Scientist: Which surface of the target, PqqA binding protein, does this nanobody cover?

Target sequence: MDPAAIPALPRGVRLHHDRVRGGWVLLAPERAVTLDPIAHAILSEVDGTRSLAEITGILAARYAAPPEQIAADAAGFLQALHARRFLDLSP

Starting nanobody: QLQLVESGGGLVQAGGSLRLSCTASGFAYQMGWFRQGPGKEREFVASIFFIGGTTYYADSVKGRFTISRDNAKNTLYLQMNSLKSEDTAVYYCAAQTRVGLDFTLGESDFDYWGKGTRVTVSS

Structure prediction before any mutation:
Amino acid sequence: MDPAAIPALPRGVRLHHDRVRGGWVLLAPERAVTLDPIAHAILSEVDGTRSLAEITGILAARYAAPPEQIAADAAGFLQALHARRFLDLSP
Amino acid sequence: QLQLVESGGGLVQAGGSLRLSCTASGFAYQMGWFRQGPGKEREFVASIFFIGGTTYYADSVKGRFTISRDNAKNTLYLQMNSLKSEDTAVYYCAAQTRVGLDFTLGESDFDYWGKGTRVTVSS
Repeated sequence: MDPAAIPALPRGVRLHHDRVRGGWVLLAPERAVTLDPIAHAILSEVDGTRSLAEITGILAARYAAPPEQIAADAAGFLQALHARRFLDLSP
Repeated sequence: QLQLVESGGGLVQAGGSLRLSCTASGFAYQMGWFRQGPGKEREFVASIFFIGGTTYYADSVKGRFTISRDNAKNTLYLQMNSLKSEDTAVYYCAAQTRVGLDFTLGESDFDYWGKGTRVTVSS
């Protein structure tokens, strides 16, 4: 995945806090993905303007996590969401 | 390849306490404990995420077990208090090293496993 790529949530897709079950879901009109705390943290930085490089820099600094590992894992996660049409990437 | 090594299992009387340890050879986003009792399926016990210290507990252990993590040592701990005979099991350390698409808080969330340490609670 290109570090300059800009992820964005498609129209009708949003983060939703499931108060009944506890935790977060990525919610689309007829489907959902249950998010662990790391997946939620990644998607919380997706705003349609930040590049993957900017998102991973924020996450690495916030969590004091190994920068190369968080970058690779965030890229893989976002690419998988894109393949499932939960996420737009540009270019 | 992440390696997980459990220790601290043993024989303990009901009502007693035991502390399990698991040392990881590297970084993991989540570490946790599962257990398998005689004739039973393996079940979730407790887990902790690297960030924020978010913890999860099975209902059967809440208030008795405490999970903690020493990030500097890549070591996971399980403090088990008020032990019961039902806690007799092999306890497995597990780690999540990838961000998952579908969080279940089950075995499928974890991609690396230790060999287990046996805990026996006698009356």

Colleague: A largely helical patch, with the target's hydrophobic Ile38, Ile42 and Phe77 alongside its charged Asp36, Asp73 and Arg84. All structures and outcomes here are computed, and none is confirmed by experiment. Numbering is sequential along each chain, without an antibody scheme.

Scientist: The first round changes the binder's tyrosine 29 to tryptophan and glycine 100 to phenylalanine. Tyr29 rests against target Ile38 and hydrogen-bonds to Asp73; Gly100 grazes target Asp36, Ala39 and Phe77. Is this likely to hurt?

Colleague: No, predicted binding stays about the same, so neither substitution is kept. Trp29 retains both contacts and reaches target Ala65 and Ile70, while Phe100 only brushes Phe77. Another aromatic hydrogen-bond donor apparently serves at 29.

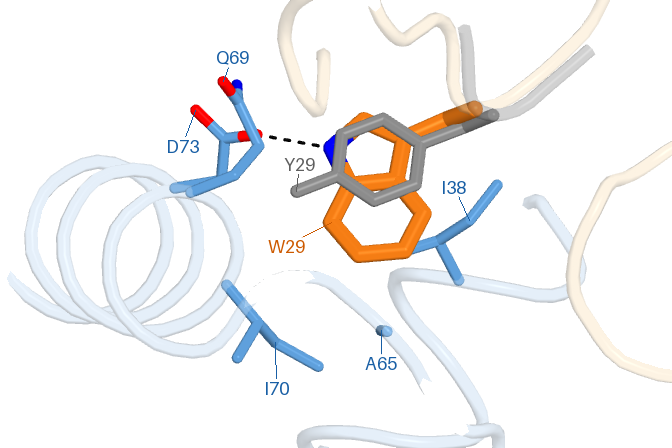
Tyrosine 29 to tryptophan near target Ile38 and Asp73, with the old side chain gray, the new orange and target residues blue. In every panel, a dashed line is a polar contact in that particular model; the text goes by what most predictions agree on, which may be fewer bonds.

Scientist: Binder Asp102 forms a salt bridge with target Arg84, and Phe103 lies along target Thr34 through Pro37. With aspartate 102 to glutamine and phenylalanine 103 to arginine, does binding match, exceed or trail the start?

Colleague: It is predicted to trail. The bridge disappears and Arg103 finds no stable partner. Either loss could be responsible.

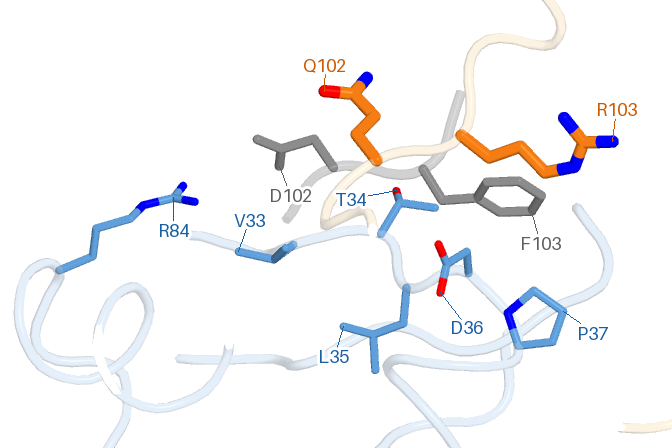
Aspartate 102 to glutamine and phenylalanine 103 to arginine near target Thr34, Pro37 and Arg84.

Scientist: Binder Phe50 contacts target Tyr63 and Ala65; Phe110 has no lasting contact. Would phenylalanine 50 to arginine with phenylalanine 110 to tyrosine bind more strongly or weakly?

Colleague: Neither; the prediction is comparable. Arg50 skims target Tyr63 and Ala64, and Tyr110 stays uninvolved, suggesting the ring at 50 is dispensable.

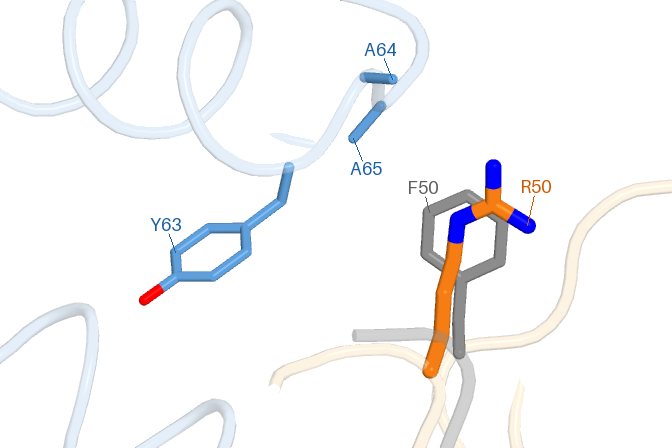
Phenylalanine 50 to arginine near target Tyr63 and Ala65.

Scientist: Would glycine 100 to isoleucine with leucine 101 to valine be a step backward? Gly100 makes only glancing contacts, while Leu101 sits against target Phe77, Ala80 and Leu81.

Colleague: No, a predicted step forward, and this becomes the current lead. Ile100 still only grazes the target, and Val101 keeps just Phe77 of those partners. The contacts don't explain the gain.

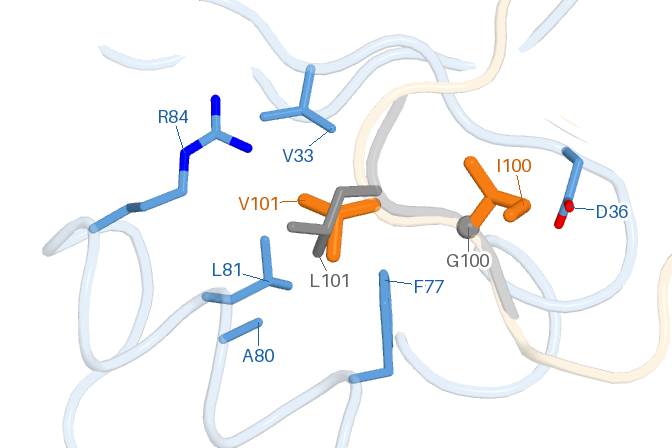
Glycine 100 to isoleucine and leucine 101 to valine near target Asp36, Phe77 and Leu81.

Scientist: Binder Ile51 meets target Ile38 and Tyr63, and Thr54 meets target Pro37. Do isoleucine 51 to valine and threonine 54 to isoleucine hurt?

Colleague: No, modelled binding is similar, and the lead stands. Both keep their partners, which probably explains the tolerance.

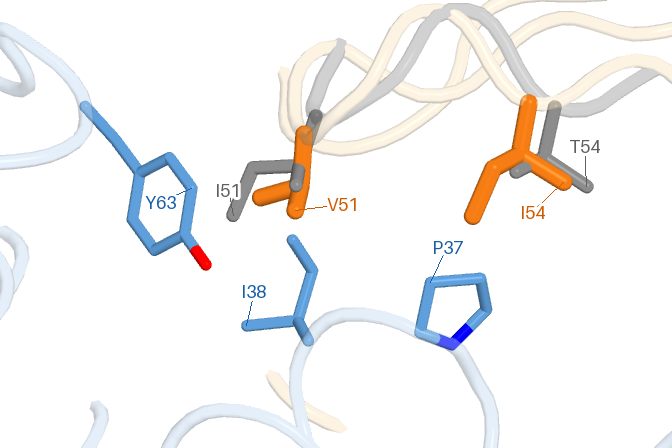
Isoleucine 51 to valine and threonine 54 to isoleucine near target Pro37, Ile38 and Tyr63.

Scientist: Binder Gln96 hydrogen-bonds to target Asp36. How does glutamine 96 to arginine compare with the current lead?

Colleague: It exceeds it in predicted binding and is carried forward. Arg96 forms a salt bridge with Asp36, and pairing opposite charges likely outweighs the contacts lost elsewhere, with target Ala39 and Thr34.

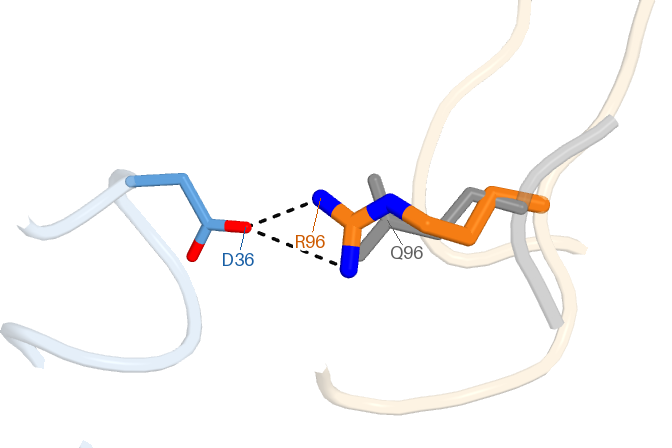
Glutamine 96 to arginine near target Asp36.

Scientist: Next come arginine 96 to asparagine, at that bridge, and valine 99 to phenylalanine. Val99 nestles among target Ile38, Ile42, Asp73 and Phe77. Stronger or weaker?

Colleague: Far weaker, as modelled. Asn96 loses target Asp36, while Phe99 keeps valine's partners and adds Ala74. The missing bridge is a plausible cause, though bulk at 99 may contribute.

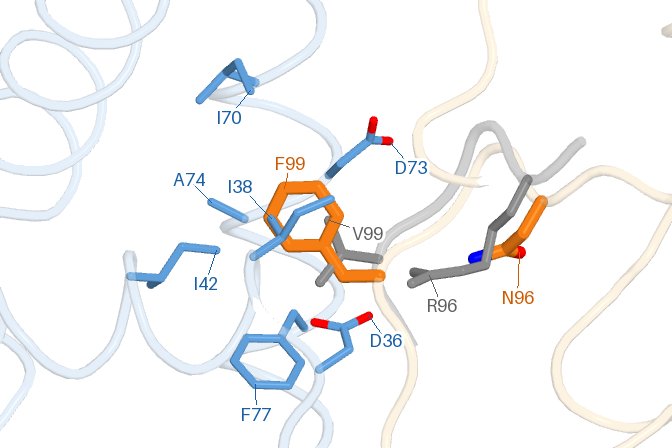
Arginine 96 to asparagine and valine 99 to phenylalanine near target Asp36, Ile42 and Phe77.

Scientist: Would arginine 96 to tyrosine with threonine 97 to asparagine be a setback? Arg96 pairs with target Asp36, and Thr97's backbone hydrogen-bonds to target Gln69.

Colleague: Yes, predicted binding worsens. Tyr96 and Asn97 hydrogen-bond to those respective partners, but a neutral bond may be a poor replacement for the charge pair.

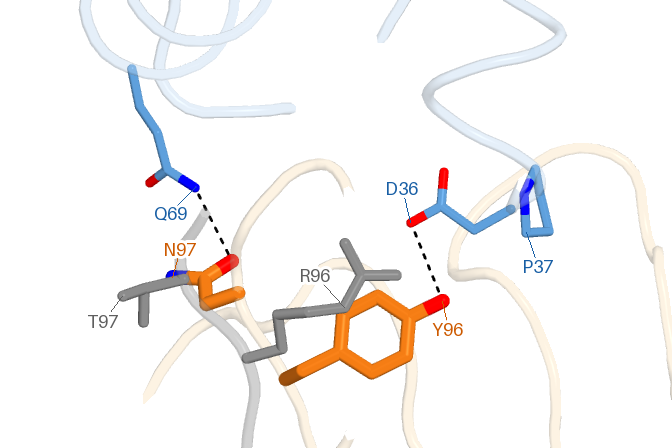
Arginine 96 to tyrosine and threonine 97 to asparagine near target Asp36 and Gln69.

Scientist: Are isoleucine 51 to valine and isoleucine 100 to tyrosine likely to do harm? Ile51 contacts target Ile38 and Tyr63; Ile100 brushes target Asp36, Ala39 and Phe77.

Colleague: Yes, weaker binding is expected. Val51 keeps its partners, Tyr100 hardly engages, and the bond to target Gln69 goes. Since Val51 is tolerated in an earlier round, suspicion falls on tyrosine.

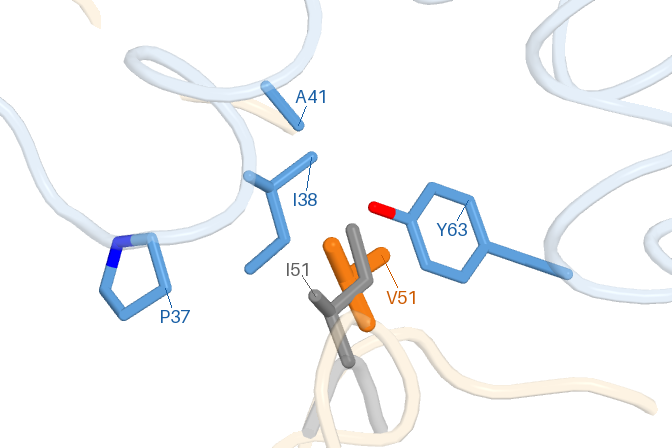
Isoleucine 51 to valine near target Ile38 and Tyr63.

Scientist: Binder Phe49 covers target Asp36, Pro37 and Ile38, and Tyr56 grazes that proline. Does phenylalanine 49 to valine with tyrosine 56 to valine match, beat or fall short of the current lead?

Colleague: It falls far short in the predictions. Val49 reaches only Pro37, Val56 has no steady contact, and binder Thr54 loses the proline too. Valine probably cannot span what the ring at 49 covers, though neither substitution is isolated.

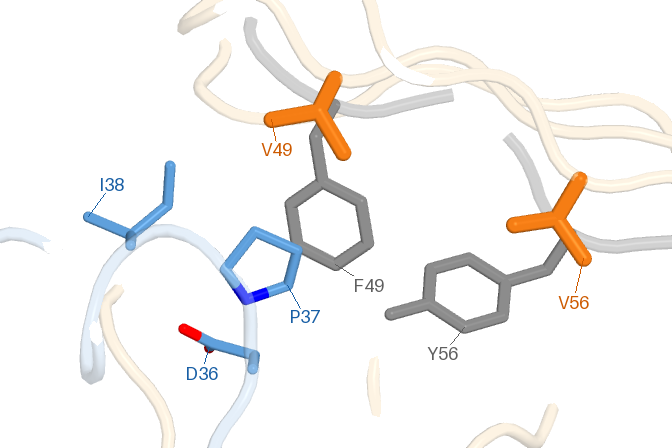
Phenylalanine 49 to valine and tyrosine 56 to valine near target Asp36, Pro37 and Ile38.

Scientist: Take tyrosine 29 to valine with isoleucine 100 to tyrosine. Tyr29 now lies against target Ile38 and Ile70 and bonds to Asp73; Ile100 touches only lightly. Stronger or weaker?

Colleague: Much weaker, by prediction. Val29 keeps only Ile38, and Tyr100 remains marginal. Losing the ring and its hydrogen bond likely adds to any cost at 100.

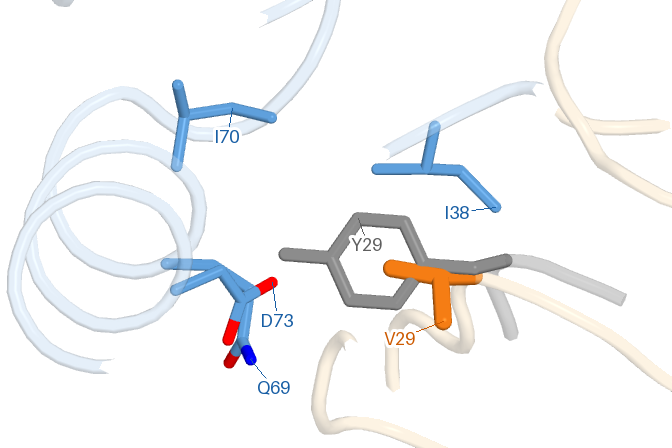
Tyrosine 29 to valine near target Ile38, Ile70 and Asp73.

Scientist: Would aspartate 102 to glycine alone, at the salt bridge with target Arg84, be a step backward?

Colleague: No, the prediction is more like standing still, so the lead stays. Gly102 skims target Val33 and Thr34, while binder Val101 picks up Arg84. That bridge seems expendable, pointing to Phe103 as the costlier loss in the second round.

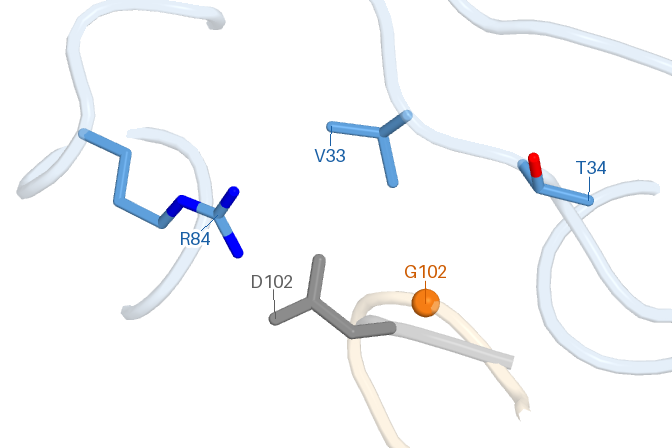
Aspartate 102 to glycine near target Val33, Thr34 and Arg84.

Scientist: Binder Tyr56 brushes target Pro37, and Val101 leans on target Phe77. Do tyrosine 56 to asparagine and valine 101 to tyrosine hurt?

Colleague: Yes, computed binding drops. Tyr101 adds target Val33, Ala80 and a hydrogen bond to Arg84, but Asn56 disengages and the bond to target Gln69 is lost. The added contacts apparently don't compensate.

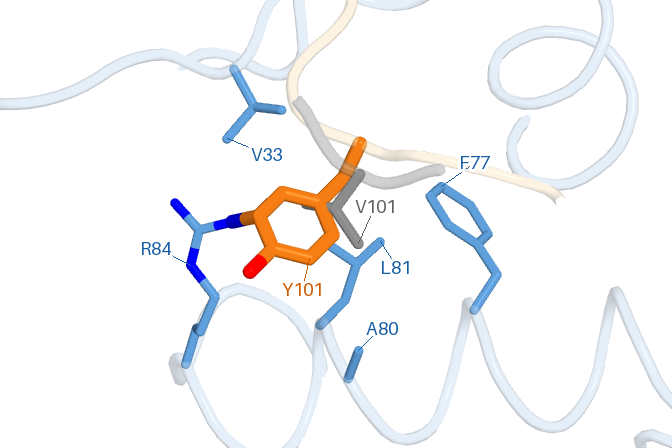
Valine 101 to tyrosine near target Val33, Phe77 and Arg84.

Scientist: How does isoleucine 51 to valine with valine 99 to alanine measure up? Both old residues touch target Ile38; Ile51 also meets target Tyr63, and Val99 target Ile42, Asp73 and Phe77.

Colleague: It falls short of the lead's predicted binding. Val51 holds its contacts, but Ala99 loses both target isoleucines. Alanine is probably too short for this hydrophobic spot.

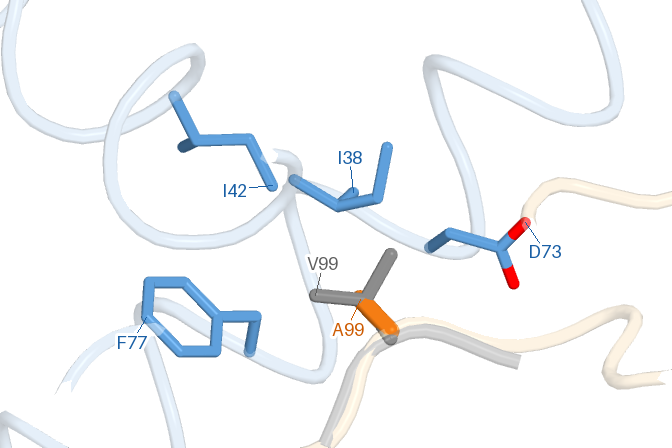
Valine 99 to alanine near target Ile38, Ile42 and Phe77.

Scientist: Would tyrosine 29 to asparagine with tyrosine 56 to arginine be stronger or weaker? Tyr29 engages target Ile38, Ile70 and Asp73; Tyr56 just reaches target Pro37.

Colleague: Far weaker, in the model. Asn29 still touches Ile38 and hydrogen-bonds to Asp73, but covers less, suggesting the bond cannot replace the ring. Arg56 has no stable partner, and links to target Gln69 and Arg84 vanish, so blame may be shared.

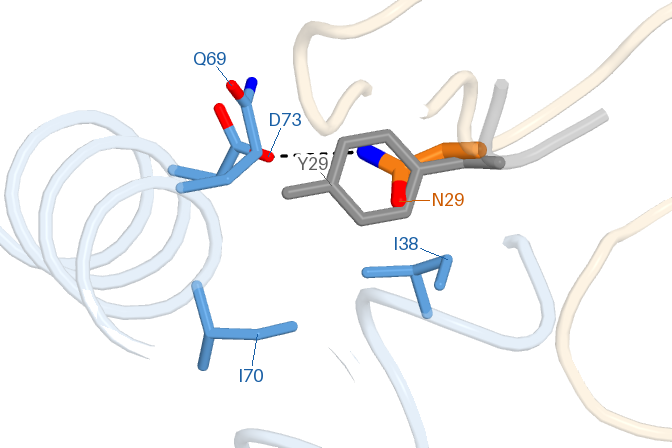
Tyrosine 29 to asparagine near target Ile38, Ile70 and Asp73.

Scientist: Binder Phe50 and Ile51 share target Tyr63, and Ile51 also meets target Ile38. Would phenylalanine 50 to threonine with isoleucine 51 to tryptophan lose ground?

Colleague: No, predicted binding holds level, and the lead is unchanged. Thr50 lets go, while Trp51 adds target Ala41 and Ile70, perhaps offsetting that.

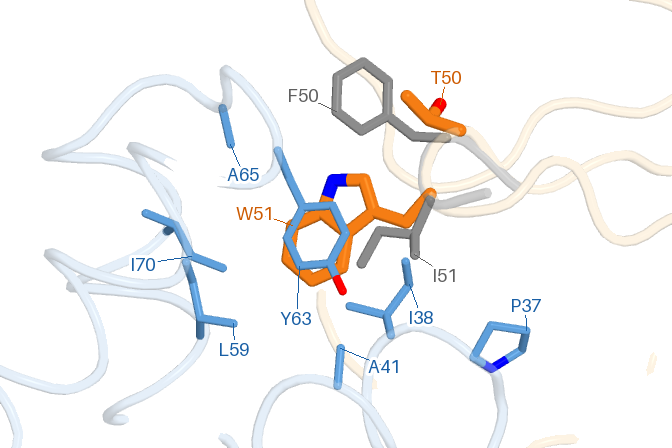
Phenylalanine 50 to threonine and isoleucine 51 to tryptophan near target Ile38, Ala41, Tyr63 and Ile70.

Scientist: Is threonine 97 to valine with aspartate 102 to glycine likely to hurt? Thr97's backbone bonds to target Gln69, and Asp102 pairs with target Arg84.

Colleague: No, it is predicted to help, and both join the current lead. Val97 keeps the backbone bond; Gly102 grazes target Val33 and Thr34. Glycine alone changes little, so valine or the combination likely supplies the gain, which the contacts don't explain.

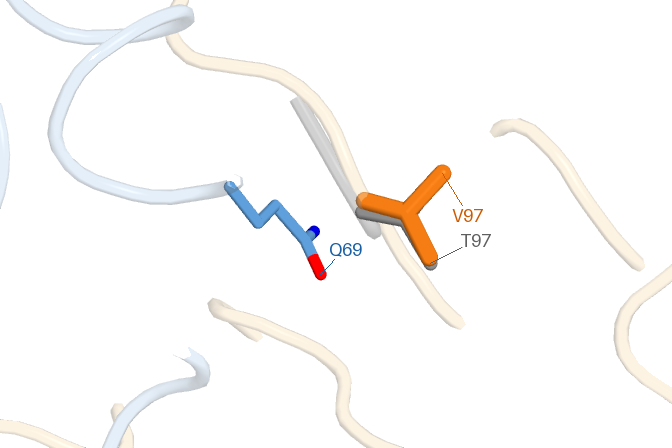
Threonine 97 to valine near target Gln69.

Scientist: Does tyrosine 29 to leucine with glycine 102 to glutamate match, exceed or trail this lead? Tyr29 holds target Ile38 and Asp73; Gly102 skims target Val33 and Thr34.

Colleague: It trails by a wide predicted margin. Leu29 keeps Ile38 but loses Asp73, and Glu102 forms no bridge to target Arg84. Hydrophobicity alone seems insufficient at 29, though glutamate may also cost something.

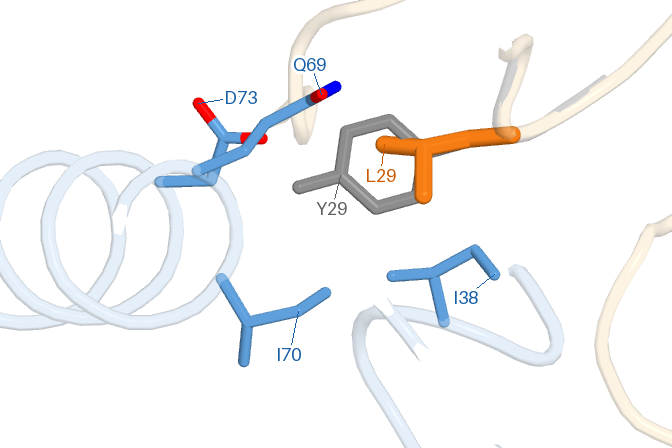
Tyrosine 29 to leucine near target Ile38 and Asp73.

Scientist: Binder Thr54 rests on target Pro37, and binder Asp109 has no steady contact. With threonine 54 to isoleucine and aspartate 109 to glutamine, stronger or weaker?

Colleague: Neither; expected binding is comparable, and they aren't kept. Ile54 still meets Pro37 and Gln109 stays uninvolved, so the interface probably changes little.

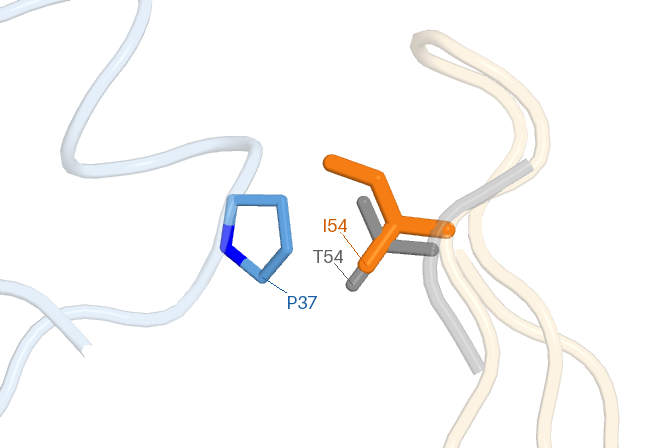
Threonine 54 to isoleucine near target Pro37.

Scientist: Which design is best overall?

Colleague: The one combining glutamine 96 to arginine, threonine 97 to valine, glycine 100 to isoleucine, leucine 101 to valine and aspartate 102 to glycine. Its predicted binding is far better than the start's, with a confidently modelled interface.

Final sequence: QLQLVESGGGLVQAGGSLRLSCTASGFAYQMGWFRQGPGKEREFVASIFFIGGTTYYADSVKGRFTISRDNAKNTLYLQMNSLKSEDTAVYYCAARVRVIVGFTLGESDFDYWGKGTRVTVSS

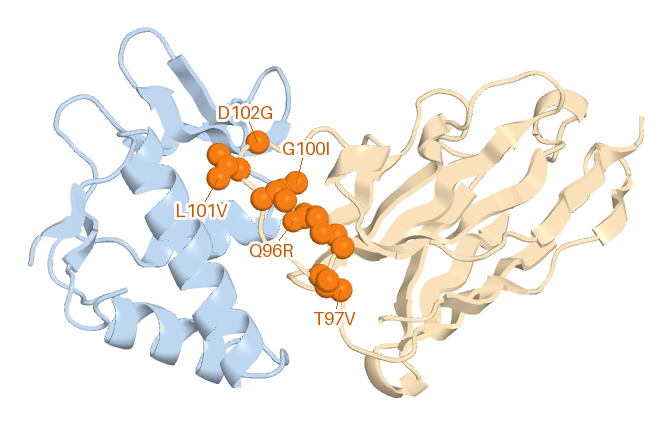
The final complex, target pale blue and binder pale orange, with side chains that differ from the start as orange spheres.

Scientist: What does this target want from a binder?

Colleague: The predictions favor arginine at 96, facing target Asp36, and an aromatic hydrogen-bond donor at 29, against target Ile38 and Asp73. They favor phenylalanines at 49 and 103 over the target's Thr34 to Ile38 stretch, and valines at 99 and 101 around its Phe77. Val97, whose backbone bonds to target Gln69, and Ile100 round out the preferred loop. Binder positions 50, 51, 54 and 102 accept some change.

They disfavor nonaromatic residues at 29, neutral ones at 96, shrinking 49 or 99, tyrosine at 100 or 101, and arginine at 103. Every design replacing binder Tyr56 also fares worse. These warnings come from paired substitutions, so each is an inference.